Interviewer: The target is a DUF6894 family protein from an unclassified Bradyrhizobium: MPRYVFRIRQGTYSSDVHVDLADHDAAWHEGAKVCSDLIRDVVEDLKDSPEWRLEVSDEADEPLYLFRLTAETFKKE

The starting antibody Fv is: VH: QVQLVQSGAEMKKPGSSVKVSCKASGGNFKLSIIDWVRQAPGQGLEWMGGIHVLLNVAKYAEKFQGRLTITADRATNTAYMELSSLRFEDTAIYYCAREFFDSKRQIDLYYWGQGTLVTVSS VL: DIVMTQSPLSLPVTPGEPASISCRSNQSLVDSAGRNRLNWYLQRPGQSPQVLIYFATNRLPGVPDRFSGSGSGTDFTLKISRVEAEDVGVYYCMQDLDMTGTFGPGTKVDIK

The two are predicted to dock like this:
């Protein structure tokens, strides 16, 4: 079972977890699922920045996928 | 006001199972890591395992592989541990602990439950 | 497996004096973000453990500044600049690299 590293990051925050998944396609779909859950929990934080990131790497720490969660408010003065 | 409240003390017989709950309040439960730590009478702290709630990934100390299960229920903000095939040496206080990142302050916060005494006796 | 050791295992102190506790791991505790995944705990008599310091050096809110952590990689130190009566208890270092955990054996700090 291939091993992947999922890194959730925001500012100084970093949460790294090894996850065993069938293949890269499974890692992509798991990443998308995690991002879907994450955005609901951090929606107010995104209003004021900074972005939230989910980085997915293989066992050799080679980057595979990067998901970025950002929101922008348009304020004109 | 993050709090962790654990279920009450248990009296168990050898060979049975115990399930301890840990209800979290305050903060974002899904961004938590919930750890389970036990302490036998007169002994030090022993990490049993933990769960990354968002990723739904549980990790276990090798000693407990095969008889410990850690889960989290996002609907009730409650984590659980279940330890099967209990032995006399499993008599201990079982703690849950919560690691939580506060994005506003950019710091990690740590909270501990009150502990749950599990006594295994004939 | 990561092995954590502490020295000393018993530390009798006089109030007002400094105290120092060493913690060592058999492998580096630096994570992919460059953080030392080493925490310090205090368990006072009859209480749940509490975290004092995370990432080797960061005090949690409410922890007095007489507590300081230092070190990196495999060697870490907790210092109490002036021990007070409420500081008695057992101090543990704990690694949490890659969402795993290992406590050191603990250092019992007690008043002489």

Designer: Every structure and every effect on binding here comes from computation, not experiment.

Interviewer: Numbering each chain sequentially, with H: for heavy, L: for light and no prefix for the target, H:F101 rests against Y13. Is H:F101V predicted to bind worse?

Designer: Yes, worse. Valine still reaches Y13, but H:Q106 loses hydrogen bonds to Q10 and the T12 backbone. The larger ring probably helps hold CDR-H3 in position.

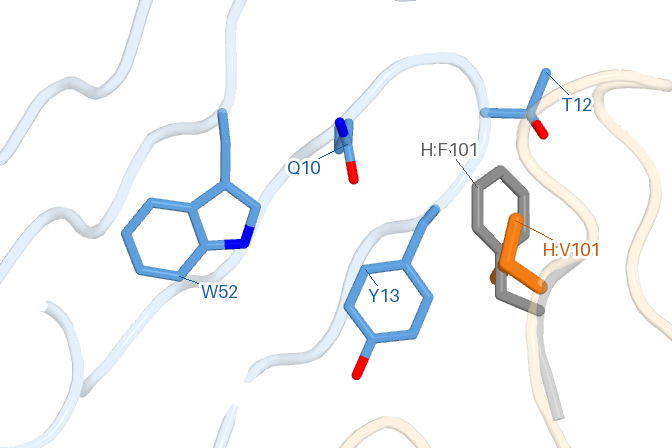
H:F101V near Q10, T12, Y13 and W52, with the old side chain gray, the new one orange and target residues blue. In every panel, a dashed line is a polar contact in that particular model; the text goes by what most predictions agree on, which may be fewer bonds.

Interviewer: H:K59 hydrogen-bonds to the H18 backbone, H:Q106 bonds to Q10 and T12, and H:D108 grazes Y13. Would dropping H:K59M/H:Q106S/H:D108I mean missing a better binder?

Designer: No, drop it; predicted binding declines sharply. The model cannot place this design reliably. Removing polar anchors may be responsible, but no single change can be blamed.

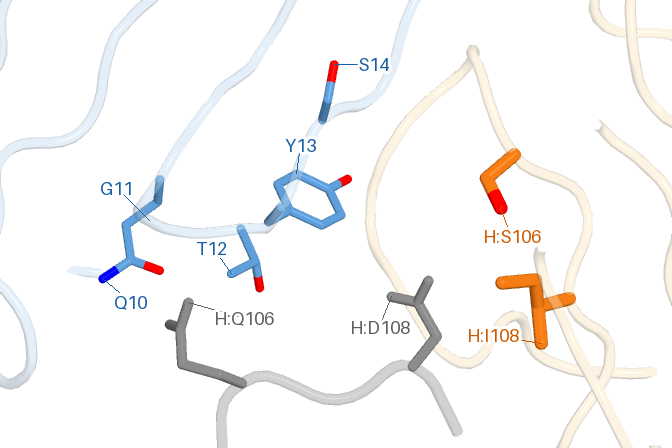
H:Q106S and H:D108I laid onto the parent's pose, near target residues Q10 through S14.

Interviewer: H:S103 hydrogen-bonds to D45. I only have budget for improvements. Does H:S103R qualify?

Designer: It doesn't; predicted binding is flat. Arginine makes a salt bridge with D45, bonds to the D41 backbone and touches V42 and W52. The cost of desolvating and ordering a long, charged side chain may cancel those gains.

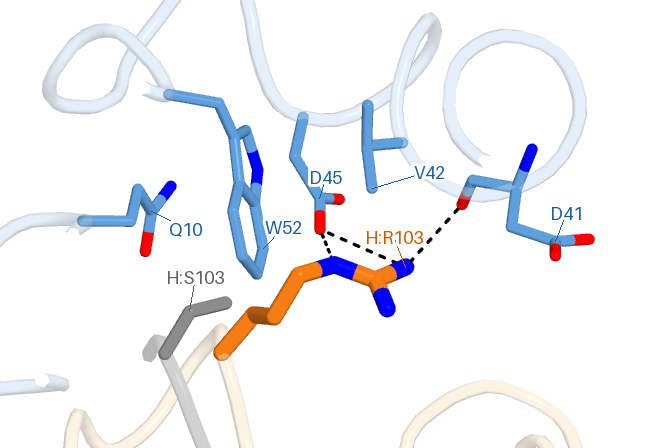
H:S103R beside D41, V42, D45 and W52.

Interviewer: L:M99 only brushes D16 and V17. Is L:M99Y going to bind worse?

Designer: No, about equally, by prediction. Tyrosine settles against V17, but H:L54 loses D37 and L38, and H:K59 loses its H18 bond. It looks like an even trade.

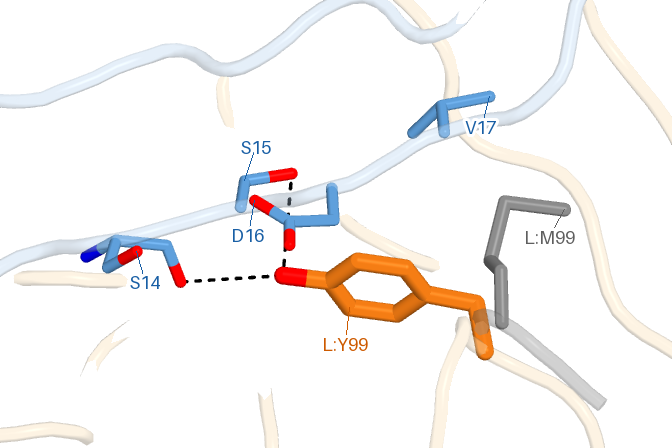
L:M99Y beside S14, S15, D16 and V17.

Interviewer: H:K30 forms a salt bridge with D41, H:L54 lies against V34, D37 and L38, and H:S103 bonds to D45. I'm tempted to drop H:K30L/H:L54F/H:S103P. Would I miss anything?

Designer: No, expected binding declines. There is no trustworthy pose to inspect, though leucine and proline cannot supply the old side chains' polar links to this acidic helix.

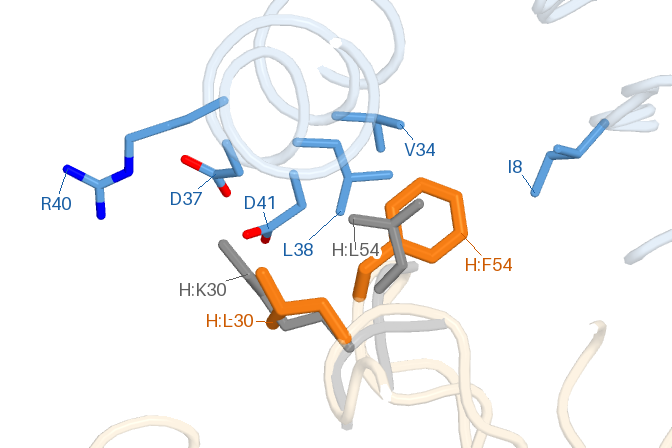
H:L54F and H:K30L near V34, D37, L38 and D41.

Interviewer: H:V57 touches V17 and V19, H:Q106 holds Q10 and T12, and L:S32 hydrogen-bonds to R7 and D16. Does H:V57L/H:Q106T/L:S32W earn a place in my budget?

Designer: It doesn't; modelled binding goes down. H:L57 merely skims H18, H:T106 finds no lasting partner, and L:W32 leans on R7 without serine's hydrogen bonds. Bulk seems a poor substitute for those bonds, though the changes are confounded.

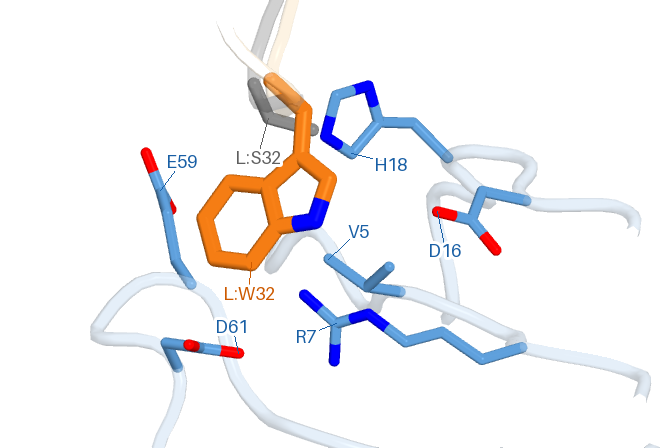
L:S32W near R7, D16 and H18, with the old binder laid onto the new pose.

Interviewer: H:I33 is just within reach of S15, H:L54 meets the helix at V34, D37 and L38, and H:F101 meets Y13. Will H:I33F/H:L54R/H:F101N bind worse?

Designer: Yes, it is predicted to be far worse, and its placement is uncertain. Putting charged or polar groups at two hydrophobic contacts is a plausible cause.

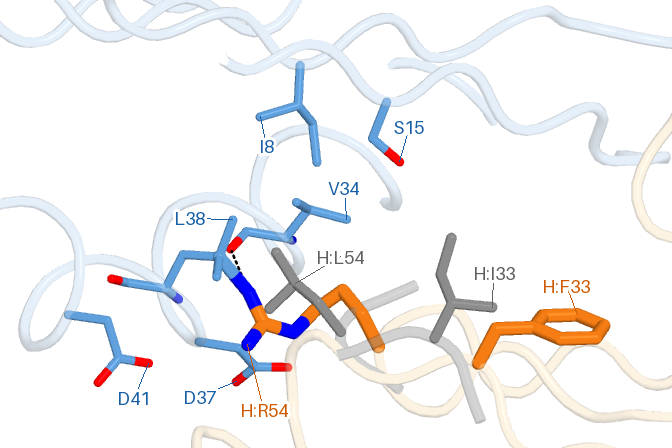
H:L54R and H:I33F near S15, V34, D37 and L38.

Interviewer: H:N28 touches D41 and bonds to its backbone, while L:R37 grazes S14. If I drop H:N28V/L:R37G, do I lose a better binder?

Designer: No, it is expected to bind about the same. Valine stays against D41 without the hydrogen bond, and glycine makes no stable contact. Both old interactions appear dispensable.

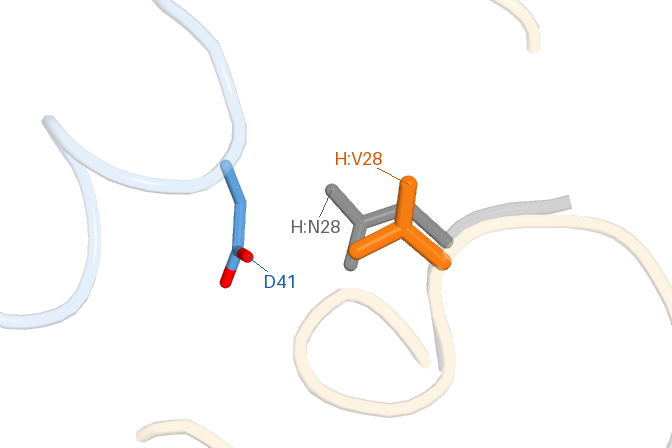
H:N28V beside D41.

Interviewer: H:F101 sits against Y13, which H:D108 hardly reaches. Does H:F101L/H:D108E qualify as an improvement?

Designer: It doesn't; computed binding goes down. Both new residues touch Y13, and leucine adds W52. However, H:Q106 loses a bond to T12, and L:D31 comes close to the similarly charged D16. Those costs may outweigh the added contact.

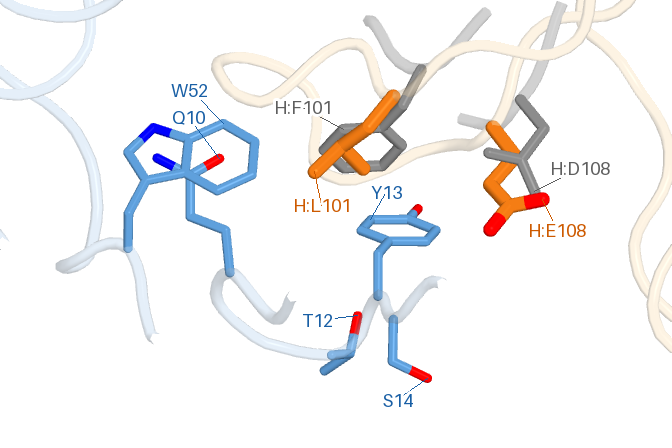
H:F101L and H:D108E near T12, Y13 and W52.

Interviewer: H:L55, in CDR-H2, nestles among F6, I8, V17 and V34. Is H:L55F going to bind worse?

Designer: No, the prediction is better, and it becomes the parent. Phenylalanine keeps the same partners and probably fills this hydrophobic pocket between strands and helix more completely. The design gains even though H:K59 loses its H18 bond.

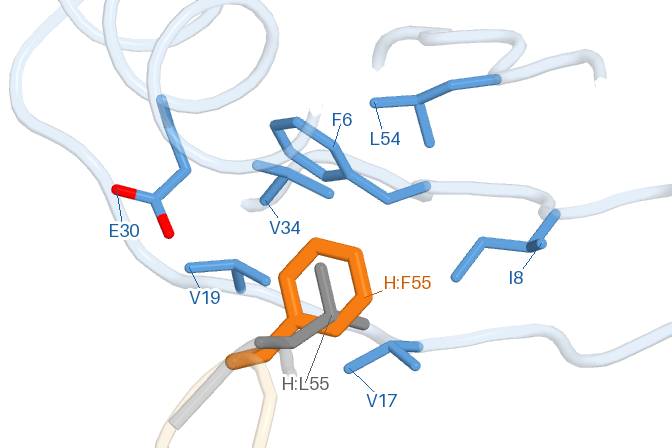
H:L55F among F6, I8, V17 and V34.

Interviewer: In this parent, H:F101 touches Y13, H:S103 touches and bonds to D45, and L:R37 brushes S14. Would cutting H:F101W/H:S103Y/L:R37T cost me a better binder?

Designer: No, cut it; predicted binding declines. Tryptophan covers T12 and Y13, but tyrosine meets D45 without a hydrogen bond, threonine has no steady partner, and L:R35 loses its T12 backbone bond. The larger rings may disturb the nearby polar contacts.

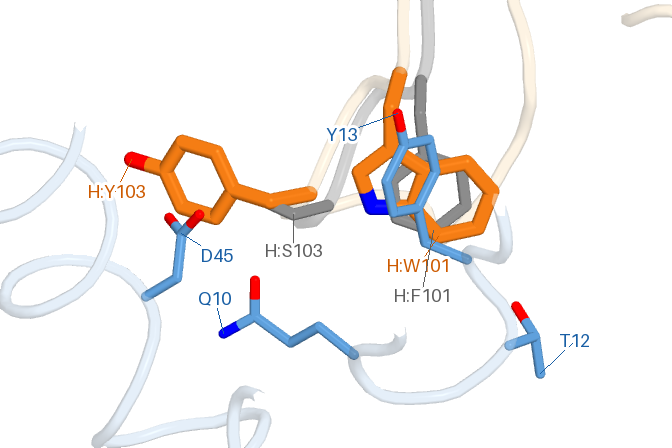
H:S103Y and H:F101W near T12, Y13 and D45.

Interviewer: H:D108 now has no persistent contact, and L:R35 bonds to the backbone of T12 and S14. Is H:D108Y/L:R35Y worth my budget?

Designer: It is; predicted binding goes up, making this the parent. H:Y108 lies against Y13 and bonds to the S14 backbone. L:Y35 keeps the T12 bond and rests on T12 and S14. Tyrosine's ring and hydroxyl seem suited to this stretch, which offers both packing surface and accessible backbone, but the credit can't be divided.

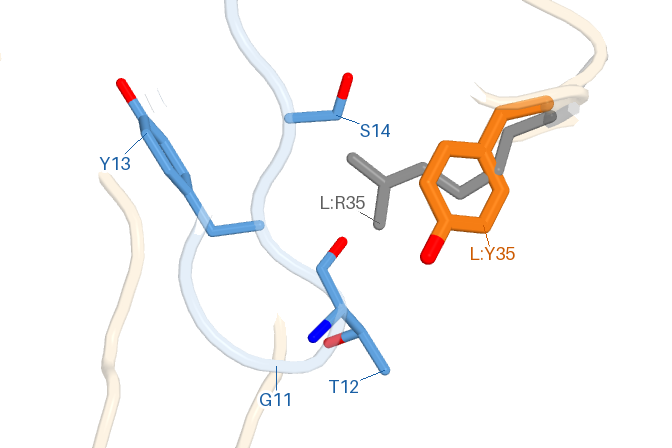
L:R35Y beside G11, T12, Y13 and S14.

Interviewer: H:F100 and H:L109 make no regular target contact, while L:Y35 holds T12 and S14. Will H:F100H/H:L109G/L:Y35R bind worse?

Designer: No, better in the model, so it is the next parent. The restored arginine bonds to the backbone of T12 and S14, and H:F55 now also reaches the target's L54. H:H100 and H:G109 stay off the target. They might reshape CDR-H3, but the contacts don't establish what drives the gain.

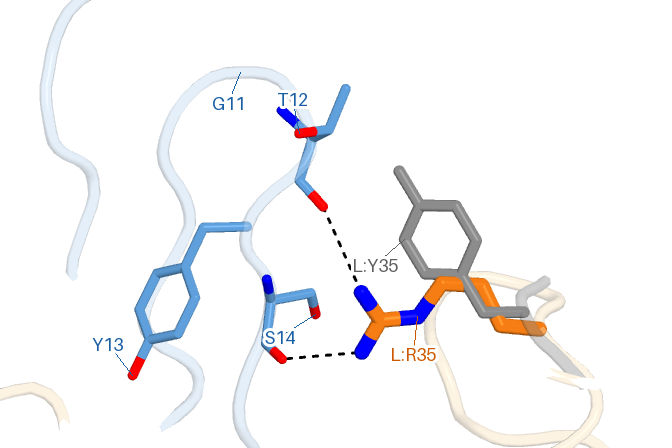
L:Y35R beside G11, T12, Y13 and S14.

Interviewer: H:L31 rests on W52, and H:Q106 bonds to Q10 and T12. I'm tempted to drop H:L31W/H:Q106N. Would I be missing a better binder?

Designer: No, expected binding falls steeply. Tryptophan contacts Y13 and L38 instead of W52, and the shorter asparagine keeps T12 but misses Q10. H:N28 and H:K30 lose packing against D41, suggesting that the bulky ring displaces CDR-H1, though either change could matter.

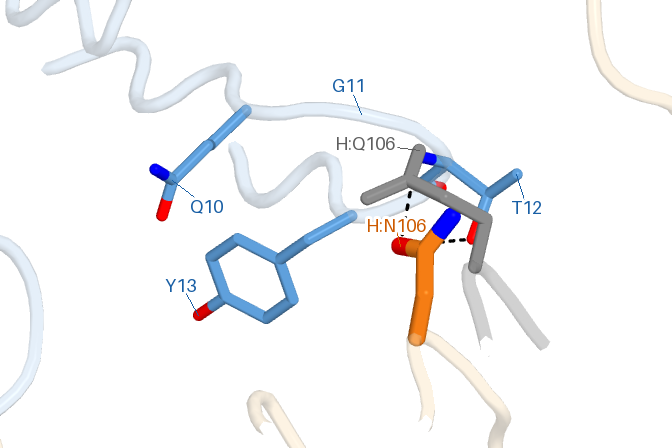
H:Q106N beside Q10, G11, T12 and Y13.

Interviewer: H:L54 touches V34 and L38, H:V57 touches V17, and H:Y108 holds Y13 and S14. Does H:L54P/H:V57F/H:Y108A qualify for the budget?

Designer: It doesn't; predicted binding goes far down. Proline trades V34 for I8, phenylalanine stays on V17, and alanine gives up tyrosine's contacts. H:L31 also leaves W52. Losing the tyrosine and constraining CDR-H2 could both contribute.

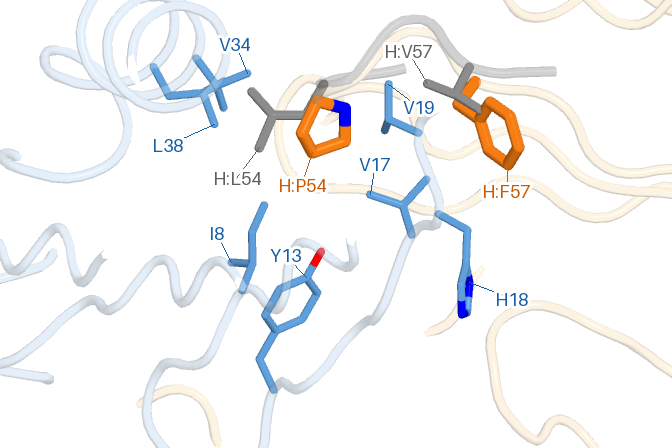
H:L54P and H:V57F near I8, V17, V34 and L38.

Interviewer: Which design comes out best overall?

Designer: The one carrying H:L55F/H:F100H/H:D108Y/H:L109G, with L:R35 back as it began. It is predicted to bind far better than the start, with a confidently modelled interface: VH: QVQLVQSGAEMKKPGSSVKVSCKASGGNFKLSIIDWVRQAPGQGLEWMGGIHVLFNVAKYAEKFQGRLTITADRATNTAYMELSSLRFEDTAIYYCAREHFDSKRQIYGYYWGQGTLVTVSS VL: DIVMTQSPLSLPVTPGEPASISCRSNQSLVDSAGRNRLNWYLQRPGQSPQVLIYFATNRLPGVPDRFSGSGSGTDFTLKISRVEAEDVGVYYCMQDLDMTGTFGPGTKVDIK

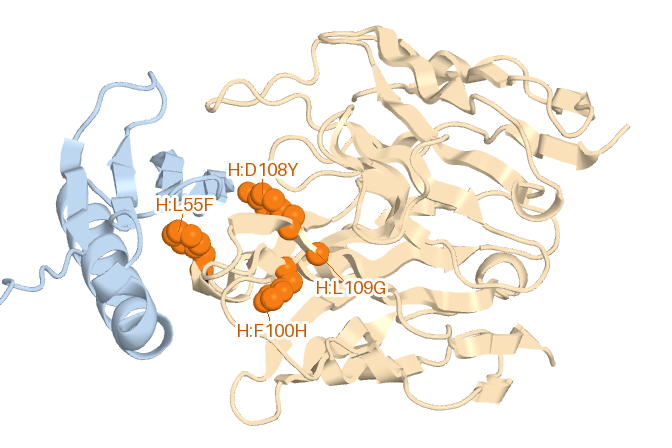
The final complex, with the target pale blue, the binder pale orange and side chains that differ from the start as orange spheres.

Interviewer: What does this target want from a binder?

Designer: The predictions favor phenylalanine at H:55, in the pocket formed by F6, I8, V17 and V34; that is the only gain traced to a single change. Around it, they favor modest aliphatic side chains: H:L54 on the helix, H:V57 on V17 and H:L31 on W52.

Along Q10 to S14, they favor aromatic contact from H:F101 and H:Y108, with hydrogen bonds from H:Q106 and L:R35. The best design also keeps H:K30 and H:R74 paired with D41 and D37, and L:S32 bonded to R7, R9 and D16. H:28, H:103 and L:99 each accept a substitution with little predicted effect.

Avoid shrinking H:F101 to valine, and be wary of other replacements there, of shortening H:Q106 or of replacing H:L54, although those warnings rest on combined changes. Extra contacts alone don't ensure a predicted gain, especially when existing hydrogen bonds are lost.